Researcher: The target is a bacterial VapC family toxin from a type II toxin-antitoxin system.

Target sequence: MCEAKAQLSALIELLLWWLDDNPALSRAARELIAQPENTIFVSAATMWEIWLKASLGKLRLPAGFEPQLAAAGFESLPVSAAHARHIERLPWLHRDPFDRMLIAQAAVSGLTLLSANSALGAYGRMVHAV

Starting nanobody, numbered sequentially along the chain: QVQLQESGGGLVQAGGSLRLSCTVSGRILSFSAMGWFRQAAGKGREFVAAMRWGSGYTYHTDSVKGRFTISKDSAKNTMYLQMNSLKPEDTAVYYCAHGPSFYKARLEERYDNWGQGTQVTVSS

In silico complex, binder last:
């Protein structure tokens, strides 16, 4: 059986909801993240968006966010030139640059992007709306 | 660091029930995993069940699903394993364990603190 591989959230909601044990995280998403055969990746692009929004005062992080993230044990997913190159090939179905990077990474890396935003499903099979 | 002590093991006839306790010294964070593992004589240690401490979300291995229930008493800092409909195949040393996160909590390498174990013997 092949190990299923998934990238967390086009926005940062799924990651923060998992770390906070937030009831907004759907049962389906919680089960996918908790499934022992799944490997969950967190993109450097997601980390960039988090710290950018925090620096602008547009995101309040839960207490203990950084130690919790470190303890979670998710895999890091760096941004590569191949990921960046692929952005140009994505259709313009929406405009958020962080979402577009996550979709490109999923496509290039053979990952499934888990997203609370169902509209991103229009990009194709690499996006799983939860 | 947490320290763990199991209790409640013993000898029981097939079909019987037993409740194991795991008393924890130290603070258990809400996102931490608390787990039960077991090791039969001559075999490797295998996953039984785990709980995400804060929410109480649980996961059980298939062979015990429906027969074993993991639970907690937060005020007593204690985790339990209720074992019903016991079979001789459940005979093992049972360990409780604590890990920093519920992600992949069935894997024993995710746990960094372990109890000493308590023997459960199920006679036919």
């Amino acid at each position: 059986m092949c190990e299923a591989k998934a990238q967390l959230s086009a926005l940062i909601e799924l990651l923060l909801w998992w770390l906070d044990d937030n009831p907004a995280l759907s049962r389906a998403a919680r089960e996918l993240i908790a499934q022992p055969e799944n490997t969950i990746f967190v993109s450097a692009a997601t980390m960039w968006e988090i710290w950018l929004k925090a620096s602008l005062g547009k995101l309040r992080l839960p207490a203990g966010f950084e130690p919790q993230l470190a303890a979670a044990g998710f895999e890091s997913l760096p941004v590569s030139a191949a990921h960046a190159r692929h952005i140009e090939r994505l259709p313009w179905l929406h405009r958020d640059p962080f979402d577009r990077m996550l979709i490109a990474q999923a496509a290039v890396s053979g990952l499934t992007l888990l997203s609370a935003n169902s509209a991103l499903g229009a990009y194709g099979r690499m996006v799983h709306a939860v | 660091q947490v320290q763990l002590q199991e209790s409640g093991g013993g000898l029981v006839q097939a079909g019987g029930s037993l409740r194991l306790s795991c008393t924890v010294s130290g603070r258990i964070l809400s996102f931490s995993a608390m787990g039960w593992f077991r090791q039969a004589a001559g075999k490797g240690r295998e996953f039984v069940a785990a709980m995400r401490w804060g929410s109480g979300y649980t996961y059980h291995t298939d062979s015990v699903k429906g027969r074993f229930t993991i639970s907690k008493d937060s005020a007593k800092n204690t985790m339990y394993l209720q074992m019903n409909s016991l079979k001789p195949e459940d005979t093992a040393v049972y360990y409780c364990a604590h890990g920093p996160s519920f992600y992949k909590a069935r894997l024993e390498e995710r746990y960094d603190n372990w109890g000493q174990g308590t023997q459960v013997t199920v006679s036919s």

Modeller: Every structure and binding outcome here is a computational prediction, not a measurement.

Researcher: Would Y to L at position 59 of the binder count as an affinity-maturing substitution?

Modeller: No, predicted affinity stays about flat. Y59, in CDR2, only grazes the target's Q35, and leucine makes no lasting contact, so there seems little to lose. The starting sequence remains the working design.

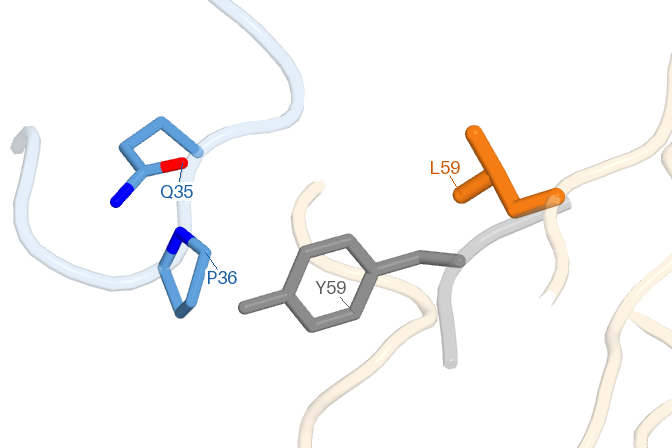
Y to L at position 59, with the old side chain gray, the new one orange and target residues Q35 and P36 blue. The close-ups each come from a single predicted structure, whose polar contacts are dashed; the description keeps to bonds found in a majority of the models.

Researcher: Does Y to F at position 103 leave the target bound more firmly than the working design does?

Modeller: No, less firmly in the prediction, so tyrosine stays. Y103, in CDR3, rests against the target's I40, G73 and F74 and hydrogen bonds to the I40 backbone. With phenylalanine, the binder cannot be placed reliably. Only the hydroxyl is missing, which suggests that its hydrogen bond helps anchor the ring.

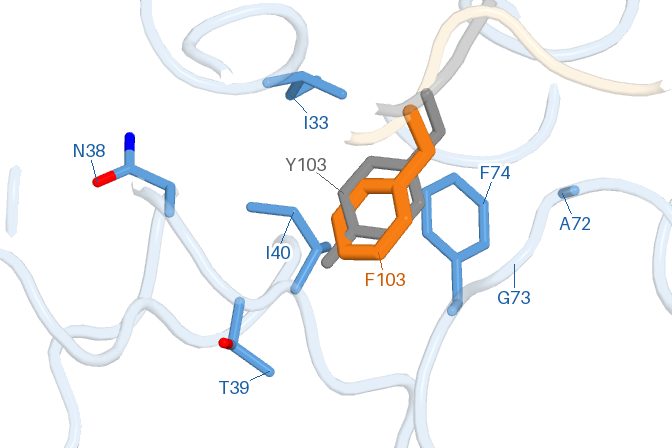
Y to F at position 103, beside target residues I33, I40, G73 and F74.

Researcher: Would you expect Y to I at position 59 to destabilise the complex?

Modeller: No, the complex is predicted to be stabilised, and this becomes the working design. Like leucine, isoleucine gives up the faint touch on the target's Q35 without a steady replacement. Elsewhere, the binder's S101 gains packing against target A71 and its Y103 against target A72, while its K104 loses a hydrogen bond to target T39. The benefit may be indirect, since the local contacts do not explain why isoleucine and leucine differ.

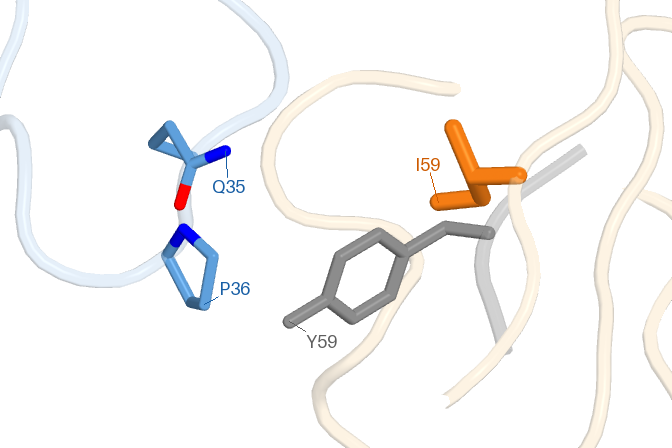
Y to I at position 59, near target residues Q35 and P36.

Researcher: Would affinity mature with S to G at position 101, Y to N at 103, K to R at 104 and R to I at 106?

Modeller: No, predicted affinity erodes sharply, and none is kept. In this CDR3 stretch, S101 lies against the target's A71 and A72, while K104 and R106 both meet target P36. The variant has no dependable binding arrangement. Losing the Y103 ring from its hydrophobic surroundings is a plausible cause, but the trial cannot separate the substitutions.

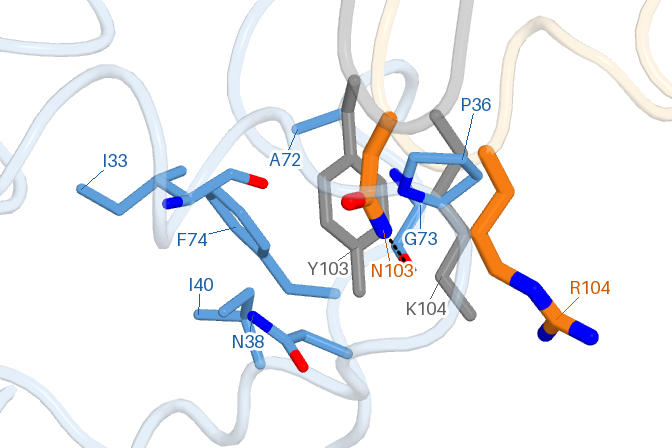
Y to N at position 103 and K to R at 104, with target residues I33, P36, I40 and F74.

Researcher: I'm curious whether L to N at position 107 holds the target more firmly.

Modeller: No, far less firmly as modelled, so the working design stands. L107, in CDR3, leans on the target's P36, and with asparagine the binder's placement becomes uncertain. A polar amide may replace that nonpolar contact poorly, at least among these neighbouring residues.

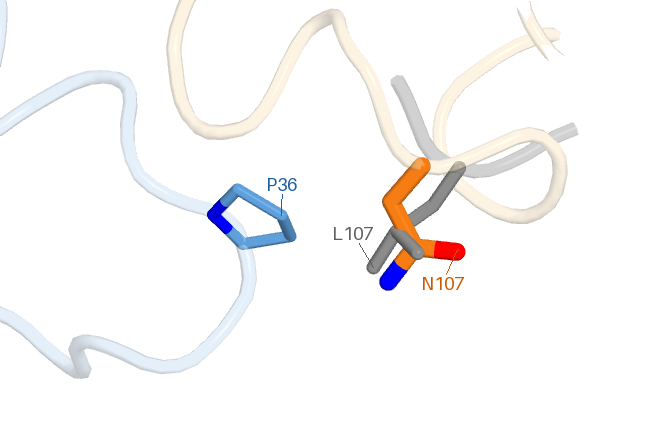
L to N at position 107, next to target residue P36.

Researcher: Would you expect F to P at position 102 to destabilise the complex?

Modeller: Yes, the prediction is strong destabilisation, and the substitution is set aside. F102, in CDR3, only brushes the target's W18 here, yet proline leaves no convincing docked structure. So slight a contact hardly explains the loss. Proline restricts the backbone, which may conflict with the loop's shape in this particular design.

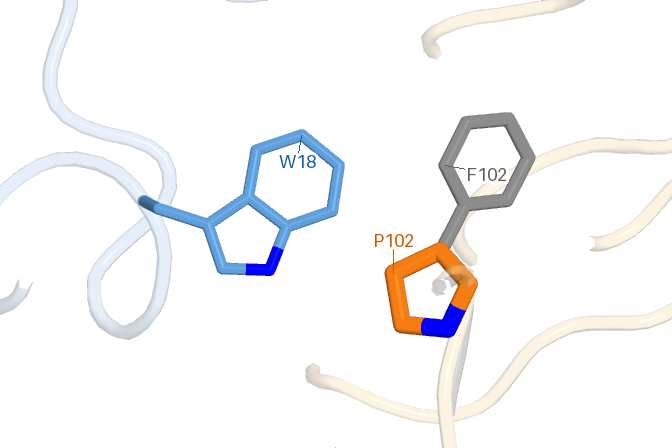
F to P at position 102, next to target residue W18.

Researcher: Is it affinity-maturing to combine F to Y at position 31, S to R at 101, F to P at 102 and R to S at 106?

Modeller: No, computed affinity falls steeply, and the set is dropped. F31, in CDR1, normally meets the target's Q68, but none of the variant's contacts can be trusted. Arginine might be crowded where the small S101 faces target A71 and A72. However, the proline already harms this design by itself, so the others' effects are unknown.

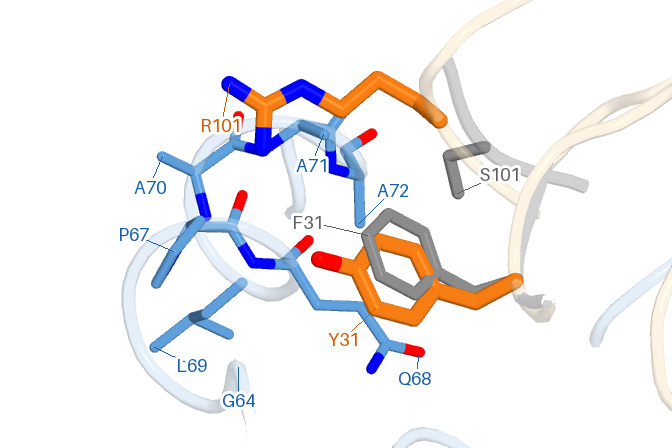
F to Y at position 31 and S to R at 101, laid onto the earlier design's pose near target residues Q68, A71 and A72.

Researcher: Is the target held more firmly with F to L at position 31, S to E at 55, Y to E at 57 and R to Q at 110?

Modeller: No, the predicted hold is far weaker, and nothing carries forward. In CDR2, S55 hydrogen bonds to the target's D21 and Y57 lies against target R30. In CDR3, R110 bonds to the backbone of target A71 and A72. No clear binding mode survives. Glutamate beside the acidic D21 could be repelled, though any of these changes might contribute.

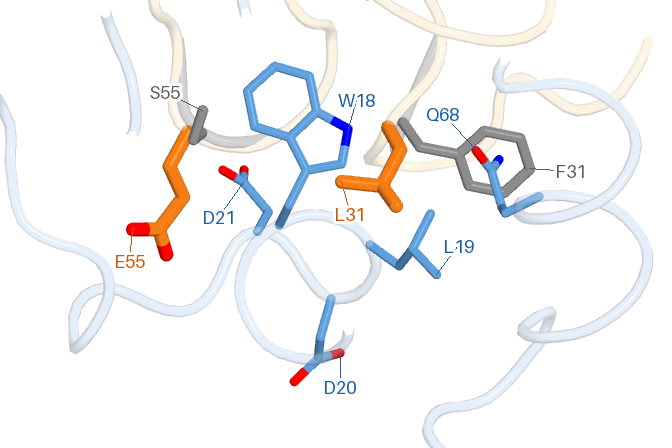
F to L at position 31 and S to E at 55, with target residues W18, D21 and Q68.

Researcher: Would F to I at position 31, I to Y at 59, R to L at 106 and L to N at 107 destabilise the complex?

Modeller: No, the modelled complex is stabilised, and all four enter the working design. Where F31 met the target's Q68, I31 also reaches target W18, L19, A71 and A72, a largely nonpolar patch suited to a branched hydrocarbon. L106 adds target A34 to its contact with P36, N107 still meets P36, and the restored Y59 skims target Q35.

The binder also gains hydrogen bonds from S101 and K104 to the target backbone at A72 and I33, respectively, while its R52 loses one to target Q68. No single substitution can take the credit. Asparagine at 107, very damaging alone, is tolerated in this company.

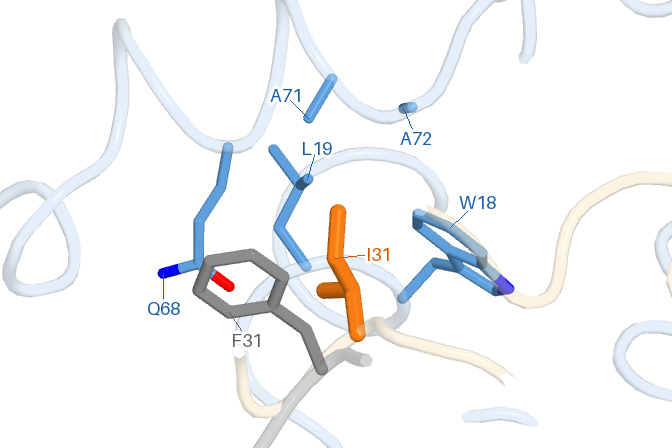
F to I at position 31, with target residues W18, L19, Q68, A71 and A72.

Researcher: Would Y to N at position 59, Y to P at 103, L to A at 106 and N to P at 107 mature affinity?

Modeller: No, expected affinity erodes badly, so the working design is unchanged. The variant finds no credible seat on the target. It removes the Y103 ring and hydroxyl, shortens the side chain covering target A34 and P36, and puts two prolines into CDR3. Lost packing and a distorted loop are both possible causes.

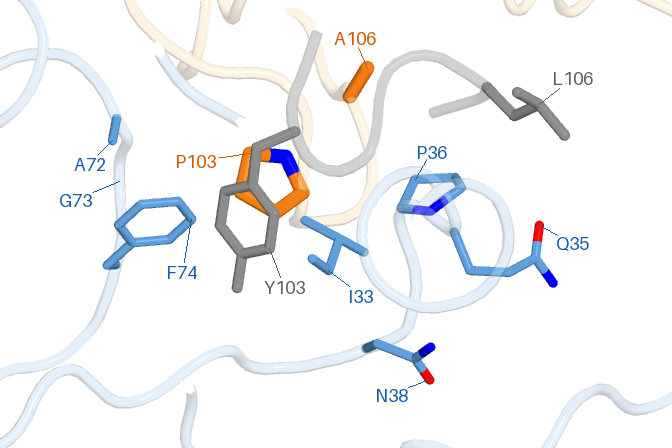
Y to P at position 103 and L to A at 106, with target residues I33, P36, G73 and F74.

Researcher: Do I to R at position 31, Y to F at 57, P to K at 100 and N to L at 107 leave the target bound more firmly?

Modeller: No, less firmly by prediction, and they are not kept. R31 retains only Q68 from the target patch that isoleucine covered, and K100, in CDR3, loses proline's light touch on target A71. F57 meets target R27 as well as R30, and L107 stays against target P36. New hydrogen bonds from the binder's T58, Y59 and R110 apparently do not compensate. Reduced nonpolar packing at 31 may matter, but it is not isolated.

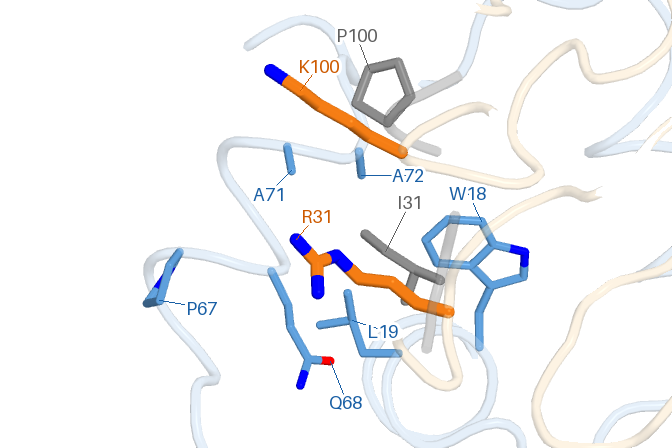
I to R at position 31 and P to K at 100, with target residues W18, L19, Q68 and A71.

Researcher: Would you expect S to Y at position 101 to destabilise the complex?

Modeller: Yes, severely, according to the prediction, so serine stays. S101 sits against the target's A72 and hydrogen bonds to its backbone. With tyrosine, no well-defined complex emerges. The large ring probably cannot fit where serine does, or put its hydroxyl in the same place.

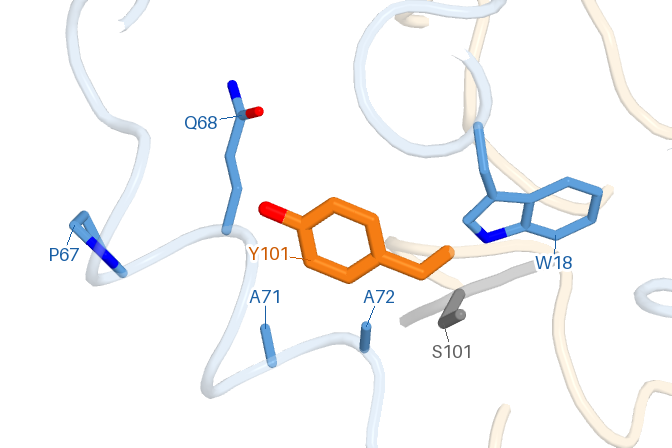
S to Y at position 101, with target residues W18, Q68, A71 and A72.

Researcher: On the present working design, would F to P at position 102 be affinity-maturing?

Modeller: Yes, predicted affinity rises greatly, and proline joins the working design. F102 lay against the target's A34, whereas P102 settles against target W18. The binder's S101 also reaches W18, its Y59 meets A34, and its R110 bonds to the target's A72 backbone, although its I31 loses target L19, A71 and A72.

This same substitution was very harmful earlier. The two backgrounds differ only at 31, 59, 106 and 107, so some of those residues presumably let the loop adopt a shape that proline supports.

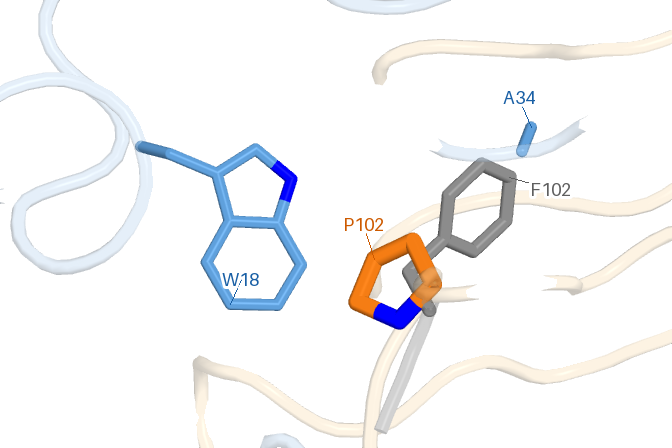
F to P at position 102, with target residues W18 and A34.

Researcher: Does L to E at position 106 give a firmer hold on the target?

Modeller: No, the computed hold is much weaker, and leucine is retained. L106 covers the target's A34 and P36 and makes a backbone-to-backbone hydrogen bond with A34. Glutamate leaves the binding geometry unresolved. Its negative charge probably suits this nonpolar spot poorly, especially with target E37 nearby, which forms a salt bridge with R106 in the starting binder.

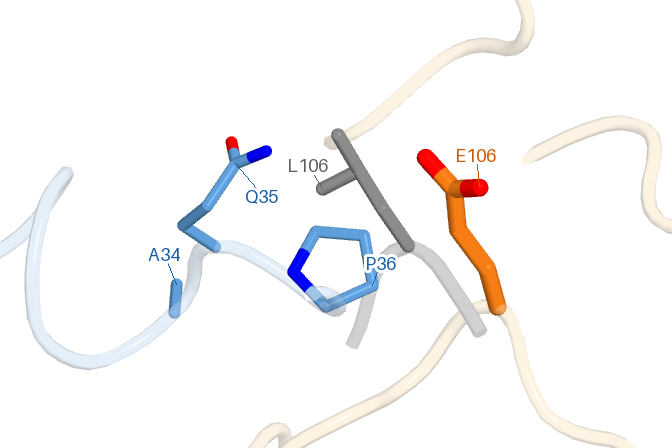
L to E at position 106, with target residues A34, Q35 and P36.

Researcher: Would A to I at position 105 destabilise the complex?

Modeller: Yes, a large loss of stability is predicted, so alanine remains. The backbone of A105, in CDR3, hydrogen bonds to that of the target's A34. Isoleucine loses this bond and scarcely reaches A34. Its branched bulk may prevent the backbones from approaching closely.

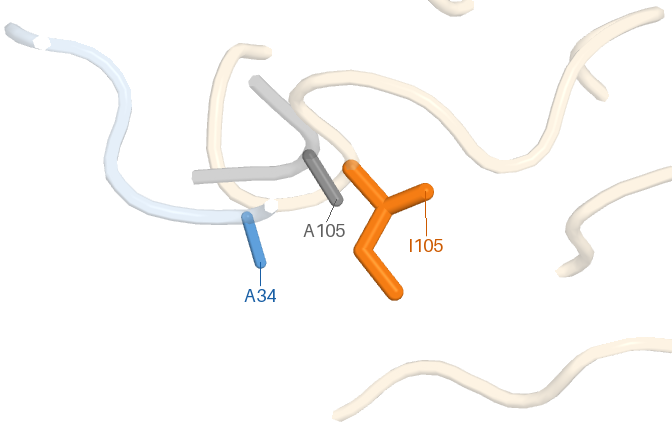
A to I at position 105, next to target residue A34.

Researcher: Would Y to T at position 59 count as affinity-maturing?

Modeller: No, modelled affinity drops heavily, and tyrosine is kept. Y59 now rests on the target's E31 and A34, while the shorter threonine makes no stable contact. The ring was dispensable at the start, but appears to matter once it has a surface to lie against.

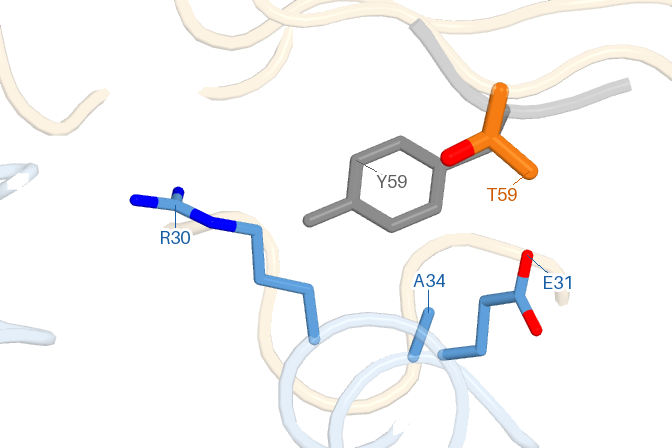
Y to T at position 59, with target residues R30, E31 and A34.

Researcher: Which design comes out best overall?

Modeller: The one with F to I at position 31, F to P at 102, R to L at 106 and L to N at 107. It is predicted to bind far better than the start, with a confidently modelled interface.

Final sequence: QVQLQESGGGLVQAGGSLRLSCTVSGRILSISAMGWFRQAAGKGREFVAAMRWGSGYTYHTDSVKGRFTISKDSAKNTMYLQMNSLKPEDTAVYYCAHGPSPYKALNEERYDNWGQGTQVTVSS

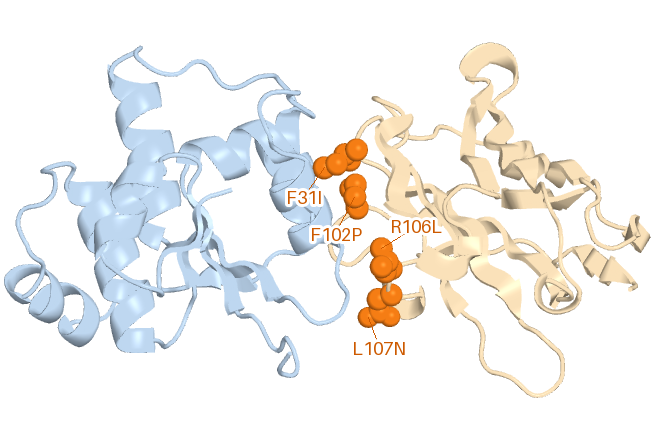
The final complex, with the target pale blue, the binder pale orange and side chains that differ from the start as orange spheres.

Researcher: What does this target want from a binder?

Modeller: The predictions favor a closely fitting CDR3 anchored by Y103, its ring among target W18, I33, I40, G73 and F74, with a hydrogen bond to the I40 backbone. They favor small residues at 101 and 105, leucine at 106 over target A34 and P36, and backbone hydrogen bonds from 104 through 106 to target I33 and A34. Proline at 102 suits target W18, but helps only in the background carrying I31, Y59, L106 and N107.

Around that loop, the favored design sets nonpolar I31 against target W18 and Q68, and aromatic Y57 and Y59 along the target helix bearing R30, E31 and A34. Its R52 makes a salt bridge and its S55 hydrogen bonds with target D21, while its R110 bonds to the target's A72 backbone.

The predictions argue against removing the hydroxyl at 103, adding bulk at 101 or 105, placing an acid at 106, or shortening Y59 once it is engaged. They also favor retesting a rejected substitution after the rest of the binder changes.